# Editing a nanobody against a Terrisporobacter protein

The target is a carboxypeptidase-like regulatory domain-containing protein from Terrisporobacter.

Target sequence: MSNNPTLITGTITDENNKYVSKAVIQLVQIDKNLNIITDLGFTLSDINGKYQFVIDAYSDMFYEFTIFPPLQA

Starting nanobody, numbered sequentially along the chain: QVQLVETGGGLVQPGGSLKLSCAASGSISYILSSGWYRQAPGKQRELVATMFGGGRTNSEDSVKGRFTISRDNAKNTVYLQMNSLKPEDTAVYYCNALIYSDGIGDYWGQGTQVTVSS

Folding the sequences together gives this model.
Amino acid sequence: MSNNPTLITGTITDENNKYVSKAVIQLVQIDKNLNIITDLGFTLSDINGKYQFVIDAYSDMFYEFTIFPPLQA
Amino acid sequence: QVQLVETGGGLVQPGGSLKLSCAASGSISYILSSGWYRQAPGKQRELVATMFGGGRTNSEDSVKGRFTISRDNAKNTVYLQMNSLKPEDTAVYYCNALIYSDGIGDYWGQGTQVTVSS
């Protein structure tokens, strides 16, 4: 059985539409039937505010993102 | 130079309660996810409970309804409330956390002994 990987991308901007780099994005997979949550990982937004995940996505699962602001220097 | 320190372990009778604390010290900004593991003598370390960055939690079936993971972000502390303790809960309990400080790092405490004995 083969799965096609799914590319998930996004862009983090502030209220002035400026790119936000070094935000942390966490992705979790939720199986609502079994009440199981799986950590799919963390990534950081780049200088253009972009982030991505490459995952095996399933139609019977839910996916939730949590965004943490960048660290202050 | 982030450190995790567990406290709150000890000897307790069956049916009793303990609250474990895991305090993160050093230069940290966020606890991104955290969890509690335990290891009984002669057994493999097993996951007990997890808290994800968004606040969702999982618990192992054997402790579900008895153990509750929580956190206090102002104190950079994660807790495990352990109720209705049984002798099979006897183990060294370890906290684990993924922490954003000068990057994202995975940290473990030294462990705290919990002994449930009549």
């Amino acid at each position: 059985m083969s799965n096609n990987p799914t590319l998930i991308t996004g862009t983090i901007t502030d209220e002035n539409n400026k790119y936000v780099s070094k935000a942390v994005i966490q992705l979790v997979q939720i199986d609502k039937n079994l009440n199981i949550i799986t950590d799919l990982g963390f990534t950081l937004s780049d200088i253009n505010g972009k982030y991505q995940f490459v995952i095996d996505a399933y139609s019977d699962m839910f996916y939730e993102f949590t965004i943490f602001p960048p660290l202050q220097a | 130079q982030v450190q995790l320190v567990e406290t709150g372990g000890g000897l307790v009778q069956p049916g009793g309660s303990l609250k474990l604390s895991c305090a993160a010290s050093g230069s940290i900004s966020y606890i991104l996810s955290s969890g509690w593991y335990r290891q009984a003598p002669g057994k493999q370390r097993e996951l007990v409970a997890t808290m994800f960055g968004g606040g969702r939690t999982n618990s192992e079936d054997s402790v579900k309804g008895r153990f509750t993971i929580s956190r206090d972000n102002a104190k950079n502390t994660v807790y495990l409330q352990m109720n209705s303790l049984k002798p099979e809960d006897t183990a060294v309990y370890y906290c684990n956390a993924l922490i954003y400080s000068d990057g994202i790092g995975d940290y473990w405490g030294q462990g705290t002994q919990v002994t449930v004995s009549s």

All structures and binding changes here are a computer model's predictions, not measurements.

## 1. What does L32F/R56N do?

The starting nanobody is our first template. Its L32, in CDR1, rests against the target's V24, F42 and F68, while R56, in CDR2, lies along target I30 and I37 and forms a salt bridge with E64.

Predicted affinity decreases, and the model finds no reliable binding arrangement. Phenylalanine may crowd the hydrophobic patch, and asparagine lacks arginine's reach and charge, but either edit could be responsible.

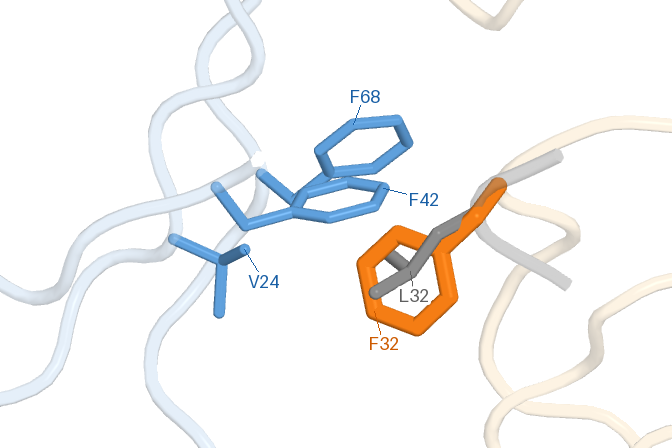
L32F by target V24, F42 and F68, with the old side chain gray, the new one orange and target residues blue. In every panel, a dashed line is a polar contact in that particular model; only those that persist from model to model count as bonds in the text.

## 2. How does Y100K fare?

In CDR3, Y100 hydrogen bonds to the backbone of target K22 and contacts V24, L44 and L71.

The edit is predicted to be neutral. Lysine only grazes L71, and binder Y30 loses that residue, but binder L32 and S33 gain hydrogen bonds to target Q26. Either these compensate, or the tyrosine contributes less than its contacts suggest.

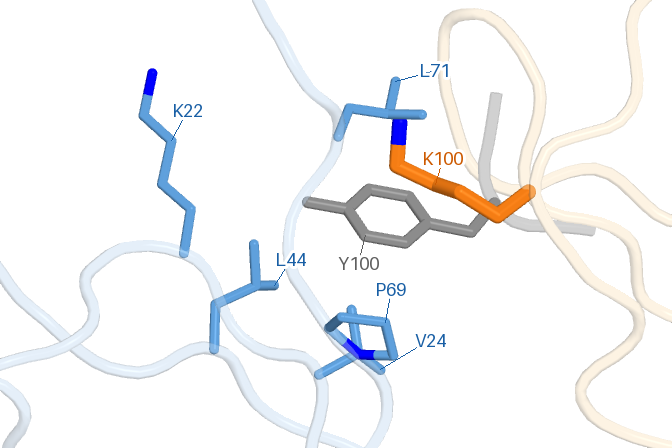
Y100K with target K22, V24, L44, P69 and L71.

## 3. What happens with R56I?

This edit puts a branched hydrocarbon in place of the arginine that touches target I30, I37 and E64.

The design is expected to be a weaker binder, and has no dependable pose. Hydrophobicity alone seems insufficient here: arginine offers both a long stem for the isoleucines and a positive tip for the glutamate.

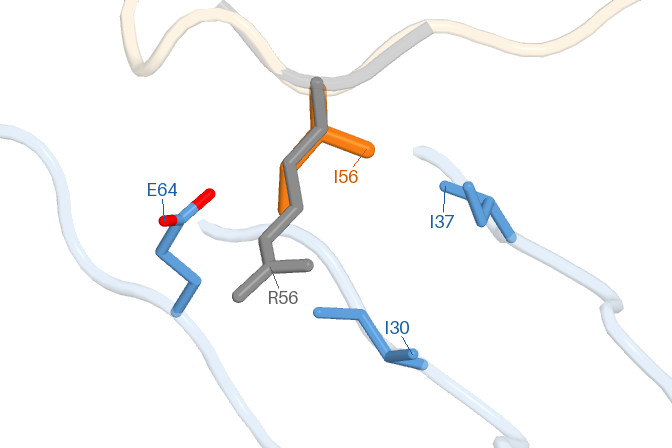
R56I near target I30, I37 and E64.

## 4. What is the effect of G54R/L98M?

G54 in CDR2 only brushes the target's Q26 and T66, and L98 in CDR3 leans on F42.

Predicted affinity is essentially unchanged, so the template stays. R54 lies against target E64 and T66 and hydrogen bonds to T66 and the F65 backbone, while M98 keeps the F42 contact. The cost of immobilizing a flexible arginine may offset its new bonds.

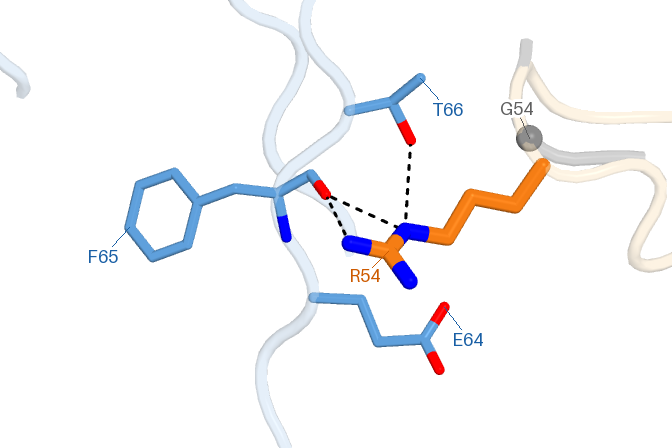
G54R beside target E64, F65 and T66.

## 5. What comes of S33K/G54S?

S33 in CDR1 makes only glancing contact with target Q26 and F42, as G54 does with Q26 and T66.

The pair is predicted to be beneficial and becomes the template. K33 forms a salt bridge with target D39, and S54 hydrogen bonds to E64. Binder L32 also gains a backbone hydrogen bond to Q26, while Y100 loses target L44. Giving these acidic target residues polar partners plausibly explains the gain, though the credit can't be divided.

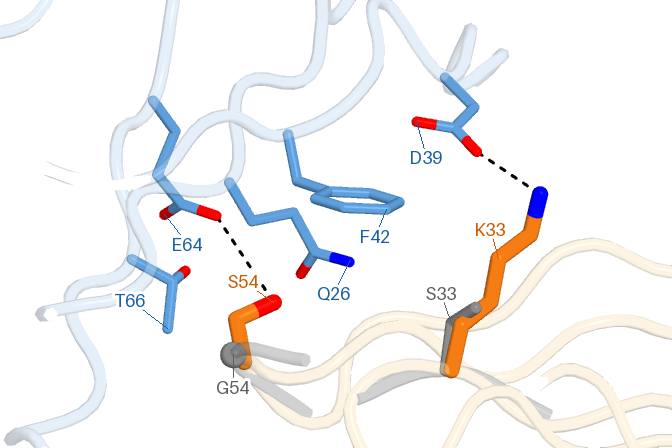
S33K/G54S with target Q26, D39, F42, E64 and T66.

## 6. Where does S29A/S54T lead?

S29 in CDR1 sits against target L71, and S54 holds its hydrogen bond to E64.

Predicted affinity decreases sharply. A29 still touches L71, but T54 rests on target T66 without the E64 bond, and binder L32 and G53 both lose their backbone hydrogen bonds to Q26. Threonine's extra methyl may displace the loop, although S29A could contribute too.

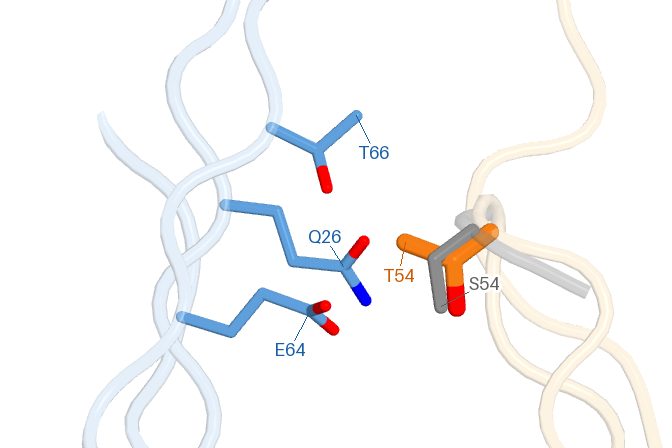
S54T near target Q26, E64 and T66.

## 7. What about I31V/G53L?

I31 in CDR1 skims target F68. G53 in CDR2 hydrogen bonds to Q26 through its backbone.

The combination is computed to be highly unfavorable, and no trustworthy pose emerges. Trimming a peripheral isoleucine looks mild, so suspicion falls on G53L, which adds bulk where the backbone comes close to the target.

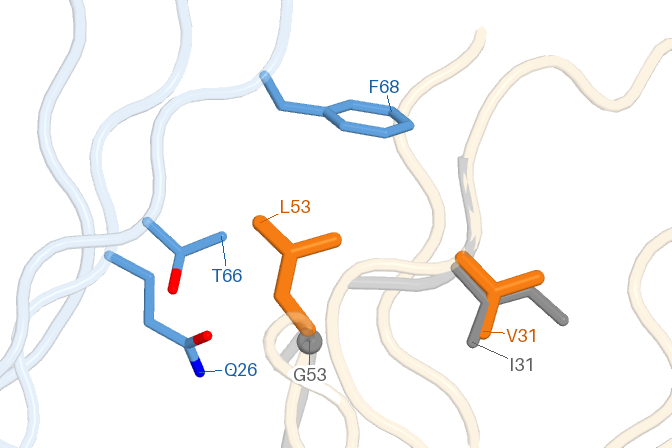
I31V/G53L with target Q26, T66 and F68.

## 8. How does R56F/I104V compare?

R56 pairs with target E64 and covers I30 and I37. In this template, I104 of CDR3 contacts target F42.

The result is expected to be a weaker binder. F56 touches all of arginine's partners plus V28, and V104 retains F42. However, the salt bridge is gone, as are binder S54's bond to E64 and Y100's contact with L71. Added hydrophobic contact probably can't make up for leaving E64 unpaired.

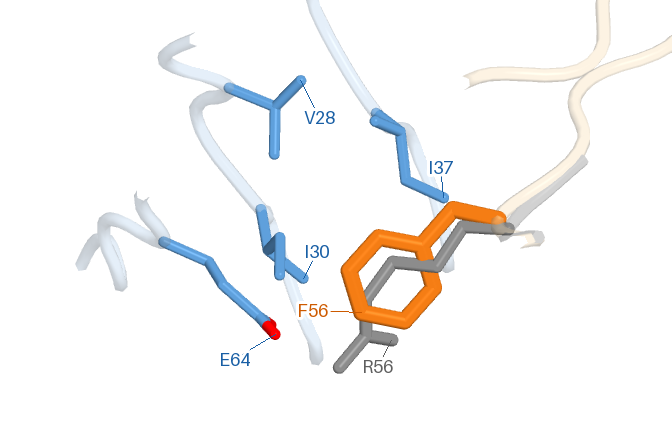
R56F among target V28, I30, I37 and E64.

## 9. What does F52I change?

The ring of F52, in CDR2, spans the target's V28, I37 and D39.

This edit is predicted to be deleterious. Isoleucine reaches only V28, and target F42 trades its contact with binder I104 for one with L32. A short, branched side chain apparently covers too little of these strands.

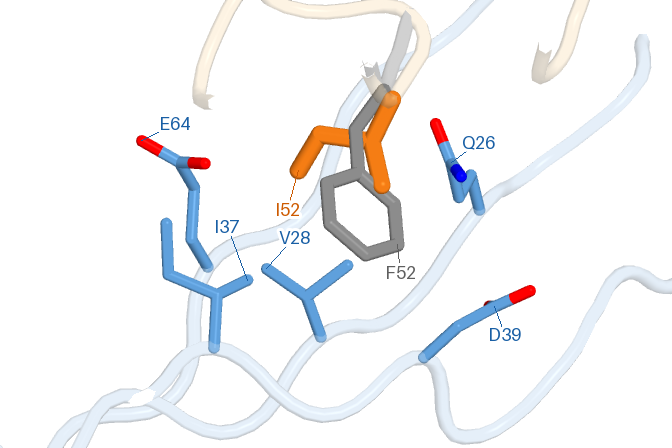
F52I with target Q26, V28, I37, D39 and E64.

## 10. How does S54N play out?

Here an amide replaces the serine hydroxyl that bonds to target E64.

Predicted affinity decreases steeply. Yet N54 still hydrogen bonds to E64; elsewhere, binder L32 gains target F42 and Y100 loses L71. The contacts don't explain so large a drop.

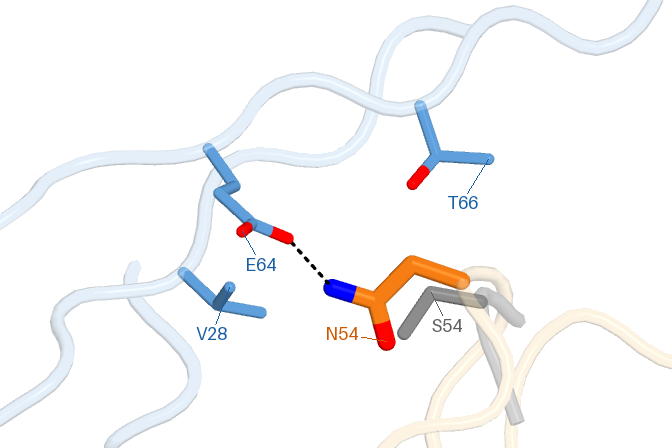
S54N beside target V28, E64 and T66.

## 11. What follows from G53S/N58F?

G53 bonds to target Q26 through its backbone. N58, also in CDR2, touches target I37 and hydrogen bonds to its backbone.

The design is expected to be a much weaker binder, and the model can't place it with confidence. Phenylalanine's side chain cannot replace asparagine's hydrogen bond, and serine may crowd the glycine site. Either could account for the loss.

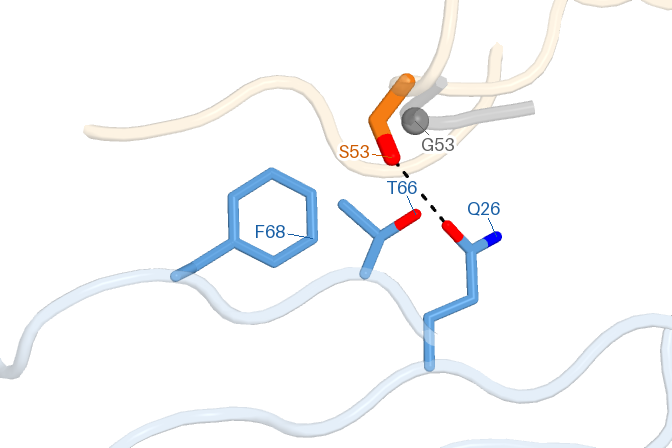
G53S near target Q26, T66 and F68.

## 12. What does Y100W bring?

Y100 currently contacts target V24 and L71 and bonds to the K22 backbone.

Tryptophan is computed to be unfavorable. It touches V24, L44 and L71 but lacks the hydrogen bond. Since lysine gave up that bond at no net cost in the earlier template, the bulky ring may be the greater problem.

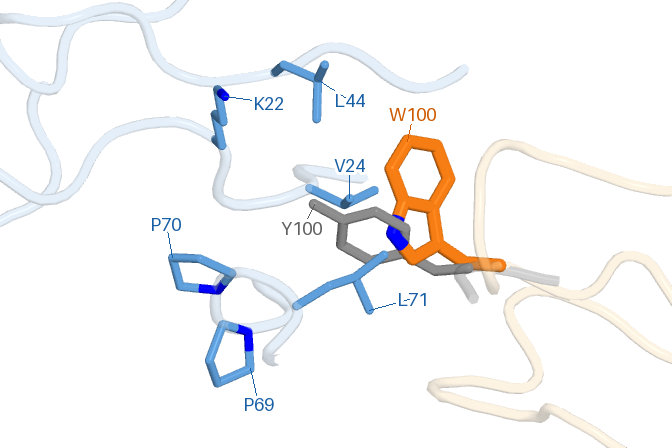
Y100W with target K22, V24, L44, P69, P70 and L71.

## 13. How does Y30E/G53Q turn out?

Y30 in CDR1 lies against target F68, P69 and L71 and hydrogen bonds to the P69 backbone. G53 supplies its backbone bond to Q26.

Predicted affinity decreases greatly, with no credible pose. Glutamate brings a charge to a nonpolar surface, and glutamine needs room that glycine does not, so both edits are plausible causes.

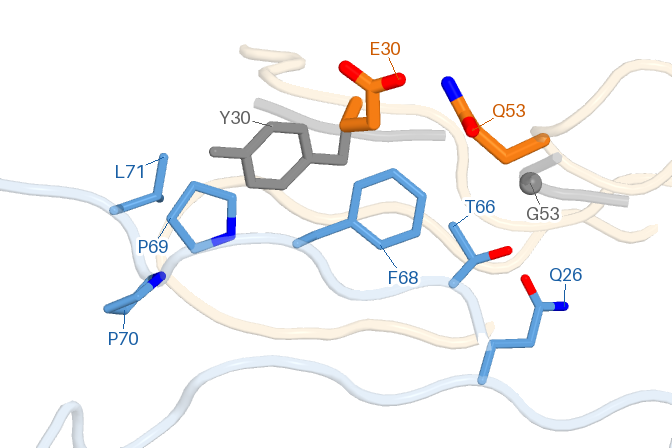
Y30E/G53Q with target Q26, T66, F68, P69, P70 and L71.

## 14. What is the result of F52Q/L98F?

F52 covers target V28, I37 and D39, while L98 meets F42.

Together the edits are predicted to be neutral and aren't carried forward. Q52 keeps V28 and I37 and hydrogen bonds to target Q26, and F98 stays on F42. Binder L32 and K33 also pick up F42, and Y30 trades target F68 for a bond to the P70 backbone, but the L32–Q26 and N58–I37 bonds disappear. Gains and losses seem to cancel, with glutamine reaching I37 where isoleucine could not.

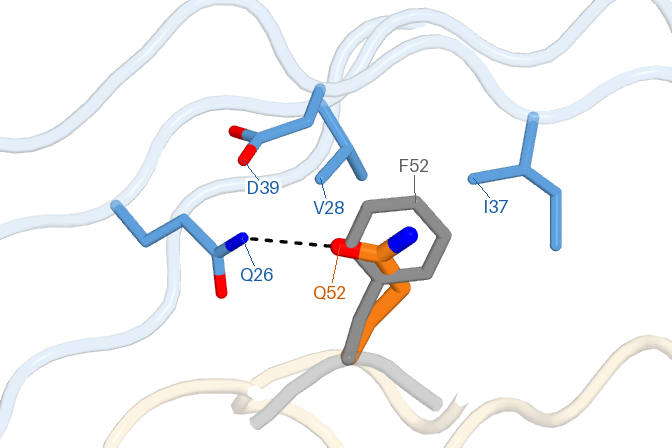
F52Q by target Q26, V28, I37 and D39.

## 15. What do we get from S101Y/D106T?

Both positions are in CDR3. S101 just grazes target L71, and D106 has no persistent contact with the target.

Predicted affinity increases, and this design becomes the template. Y101 still only grazes L71 and T106 makes no lasting contact, so the contacts offer no explanation. A change in loop shape or the removal of a negative charge might be involved.

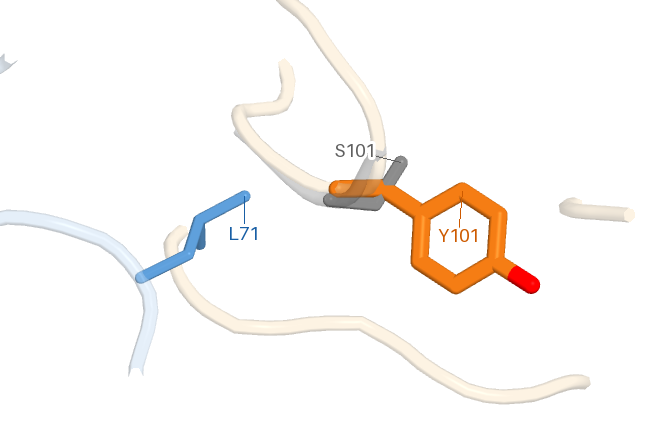
S101Y next to target L71.

## 16. How does S54G/Y100L do?

S54 bonds to target E64, and Y100 touches V24, L71 and the K22 backbone.

The pair is computed to be unfavorable. G54 merely brushes target Q26 and T66, and L100 keeps only L71. Losing the E64 bond is a reasonable explanation, though leucine's share is unknown.

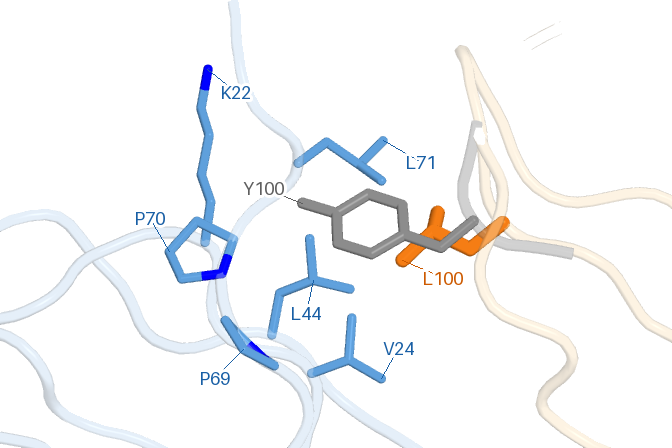
Y100L with target K22, V24, L44, P69, P70 and L71.

## 17. What happens with G53S/Y100I?

These edits replace the glycine bonded to target Q26 and the tyrosine touching K22, V24 and L71.

The design is predicted to be strongly deleterious. S53 still bonds to Q26 and also meets target F68, while I100 holds V24 and L71 but not K22. Binder L32 gains target F42, and Y30 loses L71. These shifts hardly explain the drop, but every design replacing G53 fares very poorly, hinting that the loop needs glycine's small size or backbone freedom.

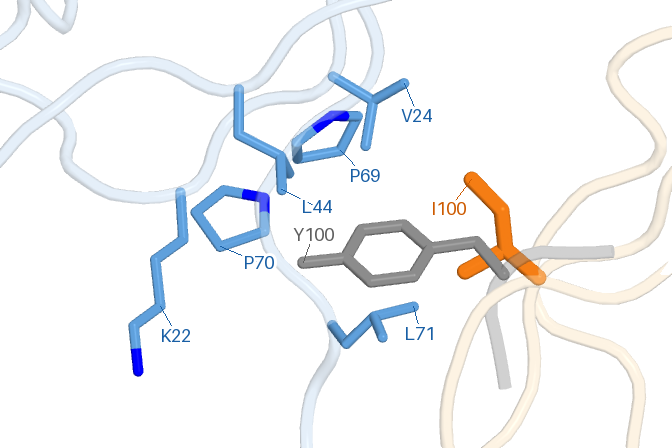
Y100I with target K22, V24, L44, P69, P70 and L71.

## 18. What does S54T do alone?

The serine bonded to target E64 becomes threonine, this time with S29 intact.

Predicted affinity decreases. T54 touches E64 without hydrogen bonding to it, suggesting that the methyl group hinders the hydroxyl's aim. With asparagine also disfavored and the long arginine tolerated in design 4, precise geometry seems to matter more than size here.

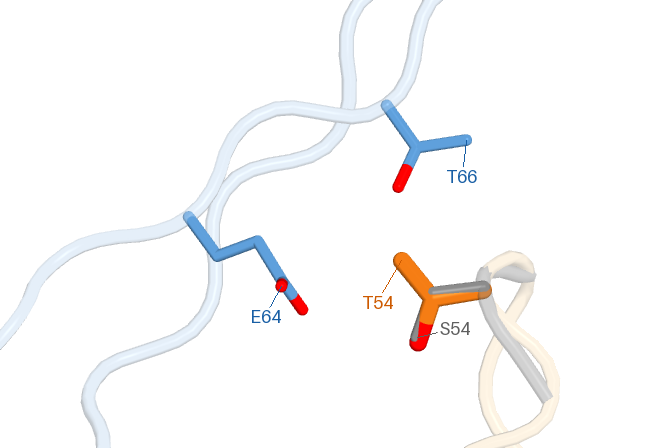
S54T beside target E64 and T66.

## 19. What is the effect of Y100A?

This edit cuts Y100, with its contacts to target K22, V24 and L71, down to a methyl group.

The design is expected to be a much stronger binder and becomes the template. A100 only skims L71, and binder Y30 loses that residue. However, binder S29 now hydrogen bonds to target Q72, Y101 pairs with Q72 backbone to backbone, and L32 gains F42. Removing the ring probably lets CDR1 and CDR3 settle against the target's loop, an opportunity that the larger replacements may not offer.

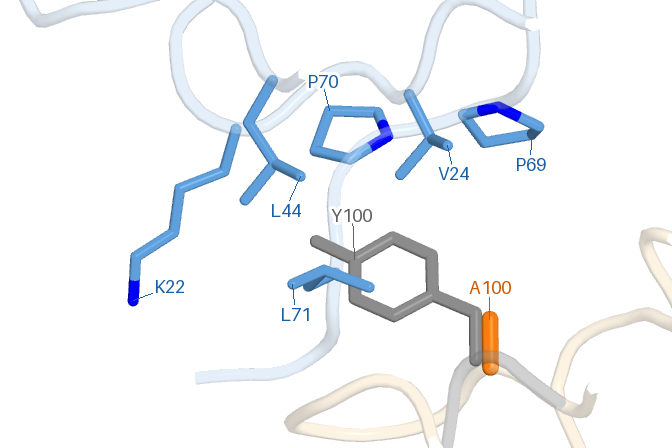
Y100A with target K22, V24, L44, P69, P70 and L71.

## What does this target want from a binder?

The best design is design 19, which carries S33K/G54S/Y100A/S101Y/D106T. Its predicted affinity is far higher than the starting nanobody's, and its interface is modelled with confidence.

Final sequence: QVQLVETGGGLVQPGGSLKLSCAASGSISYILKSGWYRQAPGKQRELVATMFGSGRTNSEDSVKGRFTISRDNAKNTVYLQMNSLKPEDTAVYYCNALIAYDGIGTYWGQGTQVTVSS

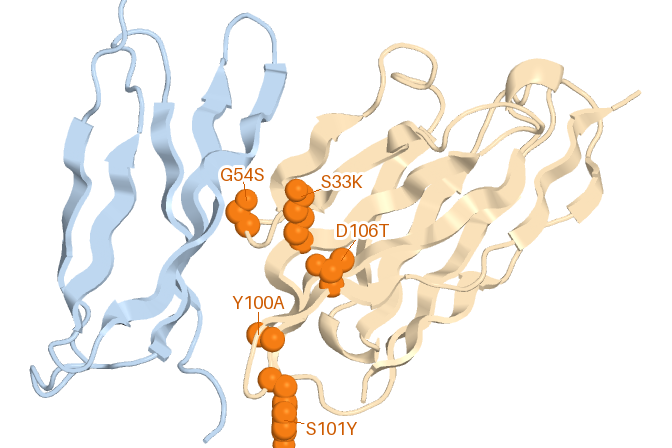
The final complex, with the target pale blue, the binder pale orange and side chains that differ from the start as orange spheres.

The predictions favor hydrophobic cover for the target's V24, F42 and F68, supplied by binder Y30, L32, L98 and I104. Position 52 needs enough reach for target V28 and I37, as phenylalanine has.

They also favor specific polar partners: binder K33 for target D39, R56 and S54 for E64, and N58 for the I37 backbone. Target Q26 bonds to the backbones of binder L32 and G53. At position 100, alanine does best, apparently letting binder S29, Y101 and D102 engage target Q72. Y101 and T106 are supported only as a pair.

The predictions argue against uncharged replacements for R56, isoleucine at 52, threonine or asparagine at 54, and tryptophan at 100. They also discourage any side chain at 53, although that position is only ever changed alongside another.